Editing a nanobody against a rubrerythrin-family protein

The target is a rubrerythrin diiron-binding domain-containing protein from Eubacteriales, or possibly one domain of it.

Target sequence: MPAKKRVQLIKAQQGELDAVIVYRRLAEAVDDKTSKKTFLRIAADEGKHASILKKYTNETLQARNFKAIVVTNLYKILGSRFTLKLLEKGELKAVEGYSQLVSDFPSIGDIIRDEAIHANLLKKM

Starting nanobody: QLQLVESGGGLVQAGGSMRLSCAASRNIDRFLNGWHRQAPGKQRELVAKILYDVTAYADSVKGRFTISRDNTKNTVYLQMNSLKVEDTAVYYCAALNATSKQRYWGQGTQVTVSS

This is the structural model for those sequences.
Amino acid sequence: MPAKKRVQLIKAQQGELDAVIVYRRLAEAVDDKTSKKTFLRIAADEGKHASILKKYTNETLQARNFKAIVVTNLYKILGSRFTLKLLEKGELKAVEGYSQLVSDFPSIGDIIRDEAIHANLLKKM
Amino acid sequence: QLQLVESGGGLVQAGGSMRLSCAASRNIDRFLNGWHRQAPGKQRELVAKILYDVTAYADSVKGRFTISRDNTKNTVYLQMNSLKVEDTAVYYCAALNATSKQRYWGQGTQVTVSS
């Protein structure tokens, strides 16, 4: 595996782990059962994505909570509409990034499909 | 600390255009930036906000105003088109640190729209 591609995959794996924390914290922050269920579904998918990427990288990474703190604060201060736009855009940027990797790492195709579904779910909330 | 300085305000005829600038004293990449305004006798209201490339606008200005940011210049802009007399206000630049929840304000710039 080329070193540049390995770095890209490790970055993606870290991003997926951090995203689990973001969506779990959002699920805790909302009272609406439909929104909570949606955030928990996305969190579970991000965990599966981290596992897919770990099969390529063979790295053990620790989830970080910085993005979760930022996103949760924005959600509480500004409300859901702006924060959901940020999250949707993040999912779409993930699709773009993964599309550059999928030819070399075919299991990423499942991640791309899920991230597109997540973007649509966030848009409709 | 973070200092914000607005510029570009003044007198403009209805239907005209004006661009406001907000210079920040340091890097604002991770701040939520916004423009607010306060008309005489009214409460300060949000006009526009931006974080990264995500924007939002008050309904009263949608389609007429555009917020943007140049992180290399630590500057936030508000392009105001099709100005109405109702847009007359003091315009304030704002920055919010989403981690600390600390909010910073500029001193404001007067925009006066004449008929």
């Amino acid at each position: 595996m080329p070193a540049k591609k390995r770095v890209q995959l490790i970055k993606a794996q870290q991003g997926e782990l951090d995203a689990v924390i973001v969506y779990r914290r959002l699920a805790e922050a909302v009272d609406d059962k439909t929104s909570k269920k949606t955030f928990l579904r996305i969190a579970a998918d991000e965990g599966k994505h981290a596992s897919i990427l770990k099969k390529y990288t063979n790295e053990t990474l620790q989830a970080r909570n910085f993005k979760a703190i930022v996103v949760t604060n924005l959600y509480k201060i500004l409300g859901s509409r702006f924060t959901l736009k940020l999250l949707e855009k993040g999912e779409l940027k993930a699709v773009e990034g993964y599309s550059q990797l999928v030819s070399d790492f075919p299991s990423i195709g499942d991640i791309i499909r899920d991230e597109a579904i997540h973007a649509n779910l966030l848009k409709k909330m | 600390q973070l200092q914000l300085v607005e510029s570009g305000g003044g007198l403009v005829q209805a239907g005209g255009s004006m661009r406001l600038s907000c210079a920040a004293s340091r890097n604002i990449d991770r701040f939520l930036n916004g423009w607010h305004r306060q008309a005489p006798g009214k409460q300060r209201e949000l006009v526009a906000k931006i974080l990264y490339d995500v924007t939002a606008y008050a309904d009263s200005v949608k389609g007429r105003f555009t917020i943007s940011r140049d992180n290399t210049k630590n500057t936030v802009y508000l392009q105001m088109n099709s100005l109405k007399v109702e847009d007359t206000a003091v315009y304030y630049c704002a920055a919010l640190n989403a981690t600390s929840k600390q909010r910073y304000w500029g001193q404001g710039t007067q925009v006066t729209v004449s008929s």

The site is helical. It presents the target's hydrophobic Phe66, Ile69, Val70, Leu74, Ile77, Leu78, Phe82 and Leu86, along with Asn73, Lys85, Lys89 and Lys93. Numbering runs sequentially along each chain and follows no antibody scheme.

Every structure and binding effect here comes from computation, not measurement. Each variant edits the working design, the best nanobody so far, and is compared with it.

1. Q: Leu51, in the binder's CDR2, rests against target Phe82 and Leu86. What does Leu51Ile do? A: Predicted binding is reduced, and the edit is dropped. The variant cannot be placed reliably, so contacts offer no explanation, though isoleucine's branch near the backbone may fit less well.

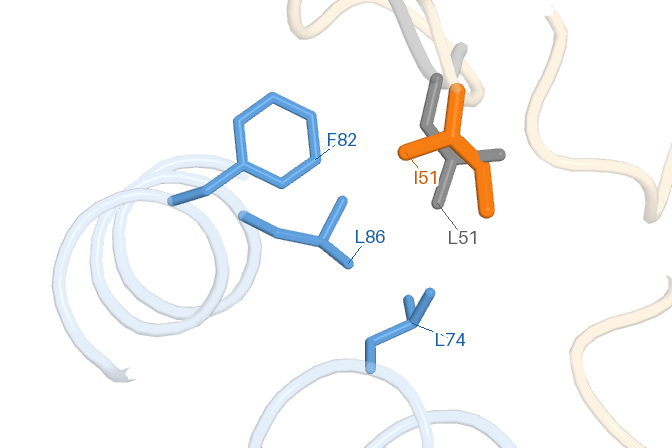
Leu51Ile is shown with the old side chain gray, the new one orange, and target Leu74, Phe82 and Leu86 blue. Here and below, any dashes link polar atoms that lie close in one sampled model; only those that persist from model to model count as bonds in the text.

2. Q: Binder Leu32, in CDR1, touches target Leu78 and Phe82. How does the shorter side chain of Leu32Val fare? A: It comes out ahead in the prediction and joins the working design. Val32 keeps only Leu78, while binder Leu96 also reaches Leu78 and binder Arg30 leaves target Phe66. The smaller residue may let neighbouring loops settle differently.

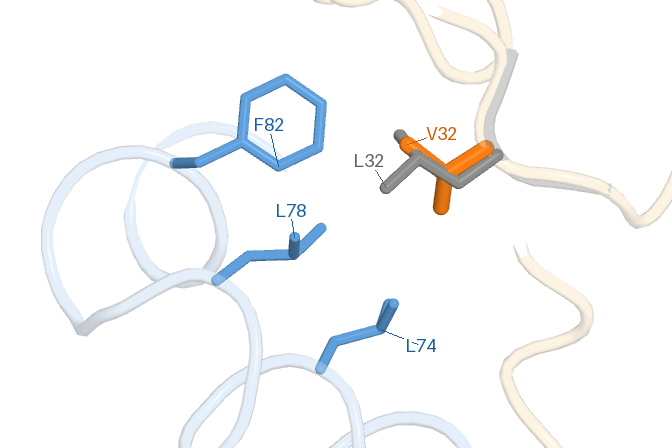
Leu32Val appears beside target Leu74, Leu78 and Phe82.

3. Q: Binder Asp53, in CDR2, now makes a salt bridge and a backbone hydrogen bond with target Lys89. What follows from Asp53Gly? A: Predicted binding is essentially unchanged, and aspartate stays. Glycine only grazes Lys89, but binder Tyr52 gains a backbone hydrogen bond to that lysine and contact with target Leu86, which may compensate.

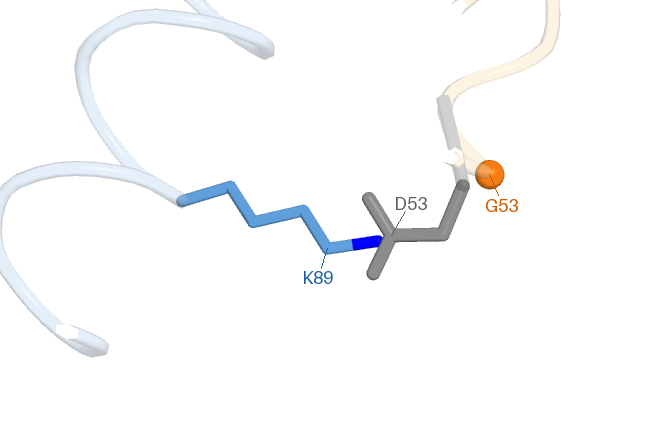
Asp53Gly is drawn with target Lys89.

4. Q: Binder Val54, in CDR2, nestles among target Phe82, Lys85, Leu86 and Lys89. What about Val54Met? A: The variant is far inferior by the score and is set aside. No dependable binding arrangement emerges. Methionine is also hydrophobic, so its length is a plausible cause.

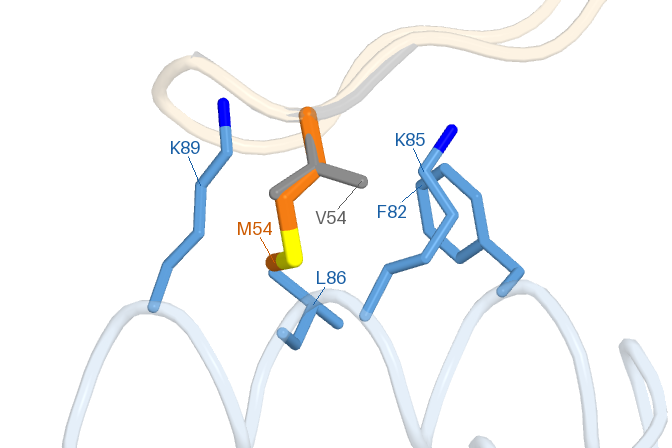
Val54Met is laid onto the earlier design's pose among target Phe82, Lys85, Leu86 and Lys89.

5. Q: Binder Ala98, in CDR3, touches target Leu74 and forms a backbone hydrogen bond to Asn73. What if Ala98Val is paired with Val54Lys, at the valine lying among target Phe82, Lys85, Leu86 and Lys89? A: The pair is predicted to be severely damaging, and neither edit stays. The binder's placement becomes uncertain. A lysine beside target lysines could be repelled, and valine could crowd position 98, but the effects cannot be separated.

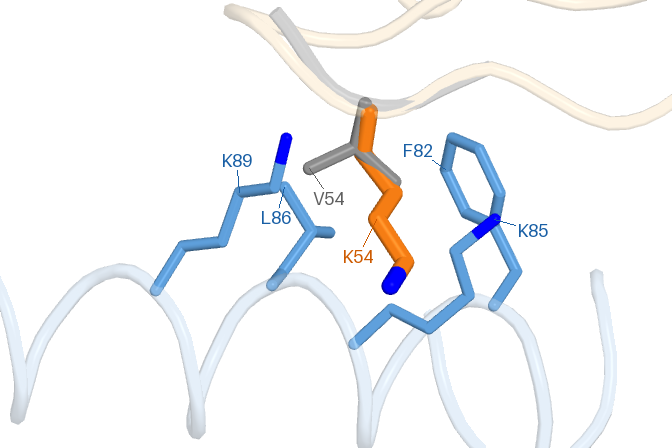
Val54Lys is overlaid on the earlier pose with target Phe82, Lys85, Leu86 and Lys89.

6. Q: What does Ala98Glu do alone, replacing the alanine that meets target Asn73 and Leu74? A: Predicted binding is greatly reduced, so alanine remains. There is no trustworthy pose to inspect, but a larger, charged side chain probably suits this mostly hydrophobic spot poorly.

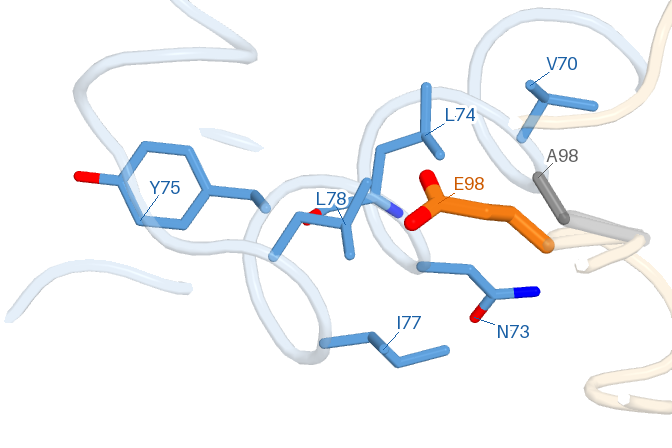
Ala98Glu is placed on the earlier pose near target Val70, Asn73, Leu74 and Ile77.

7. Q: Binder Lys101, in CDR3, lies against target Asn73 and Ile77. Does Lys101Leu change anything? A: The edit is predicted to be tolerated, with no clear gain, and is not adopted. Leucine touches the same residues, suggesting that lysine's hydrocarbon stem already does this job. Binder Lys62 also ceases to lie near the like-charged target Arg81, without evident benefit.

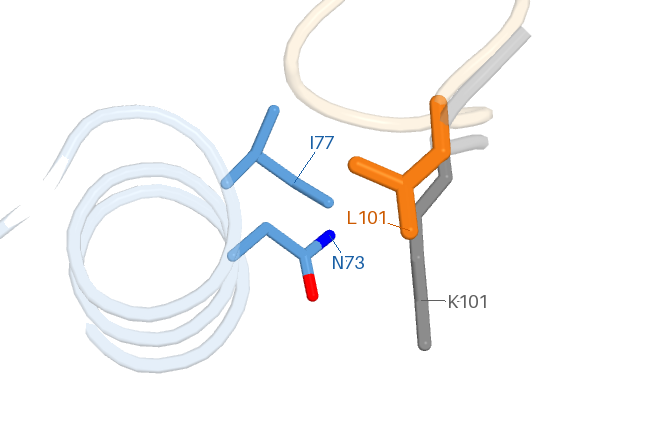
Lys101Leu is shown against target Asn73 and Ile77.

8. Q: In CDR3, binder Leu96 presses on target Ile77 and Leu78, which binder Arg103 merely brushes. How do Leu96Phe and Arg103Leu fare together? A: This variant is superior by the score and becomes the working design. Phe96 holds both contacts, while Leu103 has no lasting partner. Binder Val32 regains target Phe82, and binder Thr99 loses its backbone hydrogen bond to target Asn73. The ring may cover the hydrophobic patch more fully, though neither edit can be credited alone.

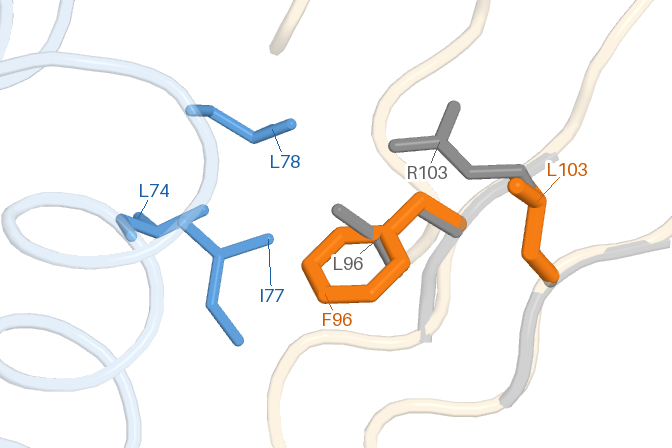
Leu96Phe and Arg103Leu appear with target Leu74, Ile77 and Leu78.

9. Q: Binder Thr99, in CDR3, now leans on target Phe66. What comes of Thr99Leu? A: Predicted binding is improved, and the edit is carried forward. Leu99 contacts target Ile69 and Val70 instead. These nonpolar side chains probably suit leucine better than the short, polar threonine.

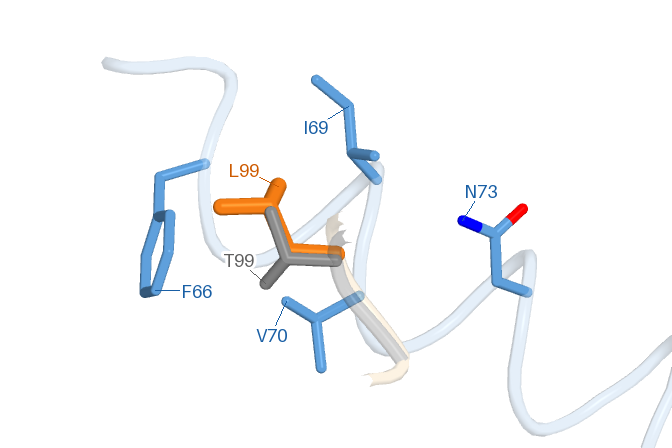
Thr99Leu is drawn among target Phe66, Ile69, Val70 and Asn73.

10. Q: In CDR2, binder Val54 meets target Phe82, Lys85, Leu86 and Lys89, and binder Ala56 shares Phe82. What do Val54Leu and Ala56Val do? A: They come out far behind in the prediction and are discarded. Val56 keeps Phe82, but Leu54 loses Lys89. Binder Phe96 gains target Leu74, while binder Leu99 loses Ile69, so extra bulk from either edit may shift the whole interface.

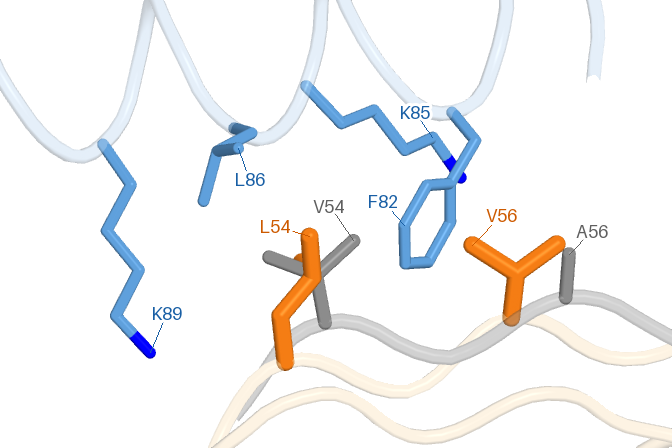
Val54Leu and Ala56Val are shown by target Phe82, Lys85, Leu86 and Lys89.

11. Q: Binder Lys49, in CDR2, hydrogen-bonds to the backbone of target Leu78 and touches Phe82. What if Lys49Arg accompanies Val54Leu, at the valine spanning target Phe82 to Lys89? A: The combination is expected to hurt badly and is rejected. Arg49 touches Leu78 and Phe82 without the hydrogen bond, Leu54 again misses Lys89, and binder Val32 loses Phe82. Val54Leu is suspect because it recurs, but arginine may contribute.

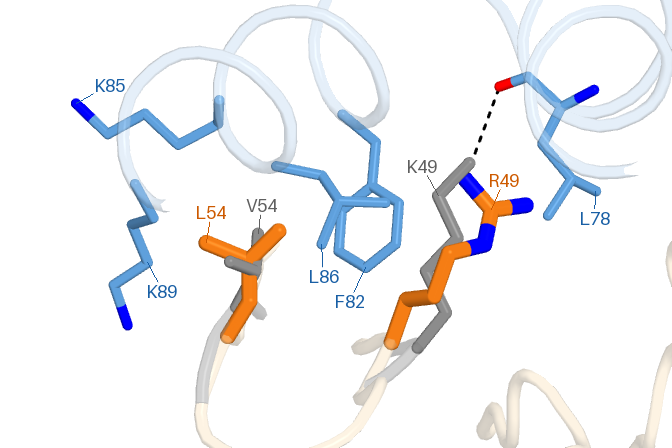
Val54Leu and Lys49Arg appear with target Leu78, Phe82, Lys85, Leu86 and Lys89.

12. Q: Binder Ala98 now touches target Val70 as well as Leu74, and keeps its backbone bond to Asn73. How does the uncharged Ala98Gln fare? A: By the score it is far inferior, and alanine is retained. Gln98 has all the same partners, so the contacts do not explain the drop. Crowding or burial of a polar amide might.

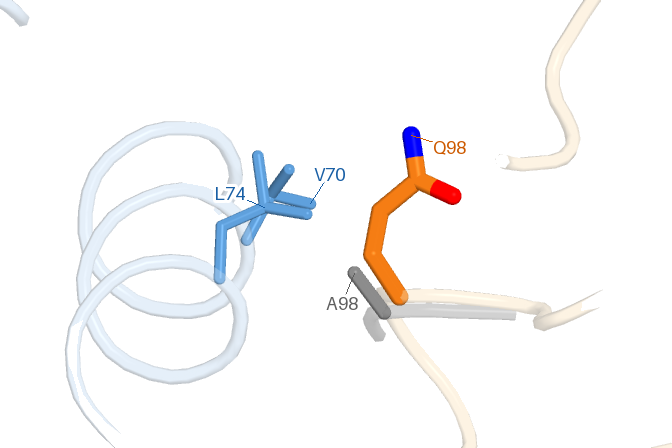
Ala98Gln sits beside target Val70 and Leu74.

13. Q: Binder Ile50, in CDR2, hardly reaches target Phe82, whereas binder Phe96 covers target Ile77 and Leu78. What results from Ile50Arg with Phe96Ala? A: Predicted binding is sharply reduced, and the working design stands. Arg50 remains marginal, and Ala96 makes no consistent contact. Binder Val32 loses Phe82, although binder Leu99 gains a backbone hydrogen bond to target Asn73. Losing the ring is a plausible cause, but arginine could also disturb CDR2.

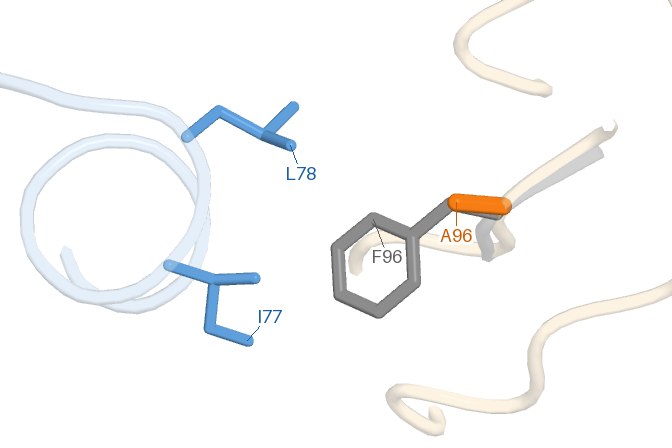
Phe96Ala is shown with target Ile77 and Leu78.

14. Q: In CDR2, binder Leu51 contacts target Phe82 and Leu86, and binder Tyr52 just skims Leu86. What about Leu51Arg with Tyr52Trp? A: The variant falls far behind in the prediction and is dropped. Its position on the target is unresolved. Charge against a hydrophobic surface, tryptophan's bulk, or both could be responsible.

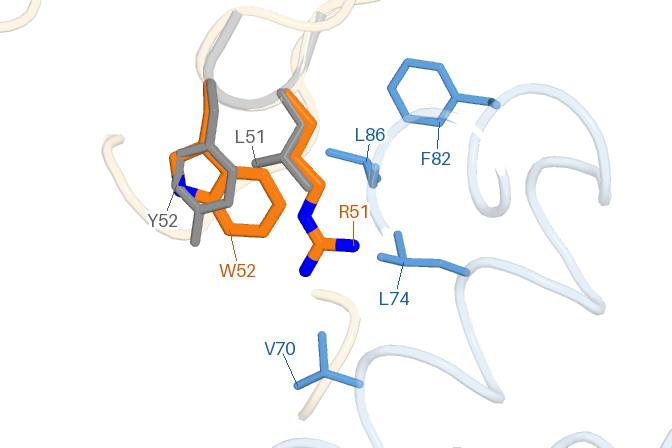
Leu51Arg and Tyr52Trp are laid onto the earlier pose by target Val70, Leu74, Phe82 and Leu86.

15. Q: Binder Ala98 still meets target Val70, Asn73 and Leu74. What does Ala98Glu do now that CDR3 carries Phe96, Leu99 and Leu103? A: It is again predicted to be highly damaging and is not kept. Once more no reliable pose appears, suggesting a local mismatch that the neighbouring edits do not relieve.

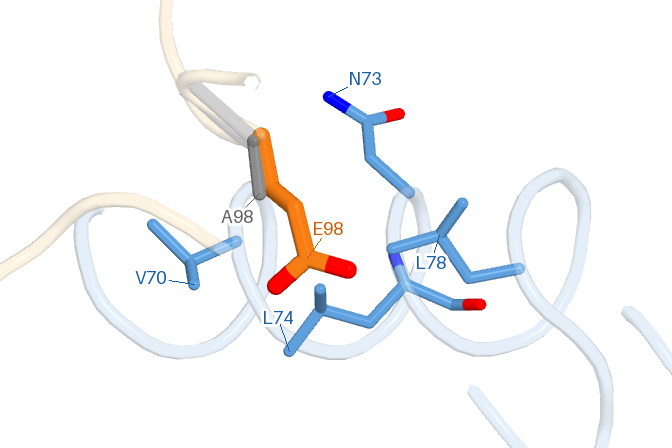
Ala98Glu is overlaid on the earlier pose with target Val70, Asn73, Leu74 and Leu78.

16. Q: Binder Val54 lies among target Phe82, Lys85, Leu86 and Lys89, and binder Ala98 against target Val70, Asn73 and Leu74. How do the rings of Val54Phe and Ala98Tyr fare? A: Together they are expected to hurt greatly, and both are discarded. The complex cannot be modelled with confidence. Either ring may be too large for its space.

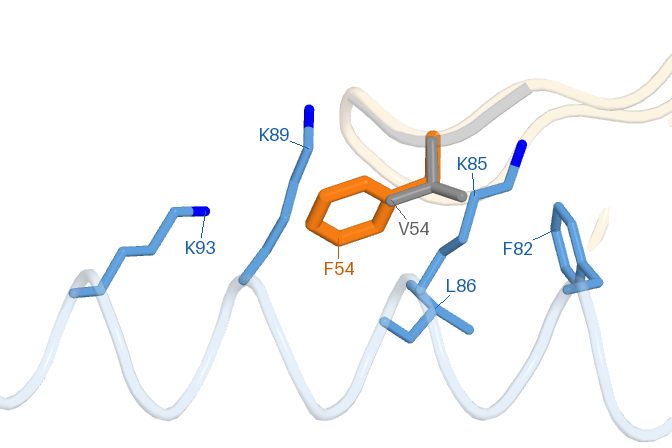
Val54Phe is placed on the earlier pose among target Phe82, Lys85, Leu86, Lys89 and Lys93.

The best design overall is variant 9, carrying Leu32Val, Leu96Phe, Thr99Leu and Arg103Leu. It comes out far ahead of the start in the prediction, with a confidently modelled interface.

Final nanobody: QLQLVESGGGLVQAGGSMRLSCAASRNIDRFVNGWHRQAPGKQRELVAKILYDVTAYADSVKGRFTISRDNTKNTVYLQMNSLKVEDTAVYYCAAFNALSKQLYWGQGTQVTVSS

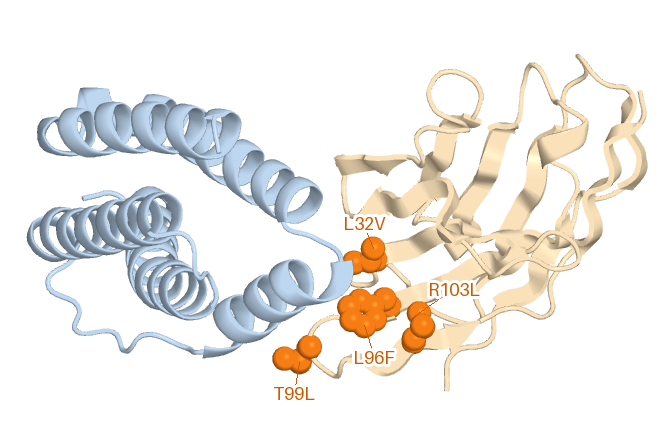
The final complex shows the target in pale blue and the binder in pale orange, with side chains that differ from the start as orange spheres.

The predictions favor a closely fitted hydrophobic face against these helices. Binder Val32, Lys49, Leu51, Val54 and Ala56 gather around target Phe82, with Lys49 also bonding to the backbone of target Leu78. Shape appears to matter here, since valine is preferred to leucine at 32, and leucine to isoleucine at 51. In CDR3, the favored residues are leucine at 99, against target Ile69 and Val70, and probably a large hydrophobic residue at 96, over target Ile77 and Leu78. The charges of binder Asp53 and Lys101 each seem dispensable.

Above all, the predictions favor keeping binder Val54 and Ala98 small and nonpolar. Every variant that enlarges either has far weaker predicted binding, although only Val54Met, Ala98Glu and Ala98Gln are tested alone. Added bulk or charge at those two positions is the main thing to avoid.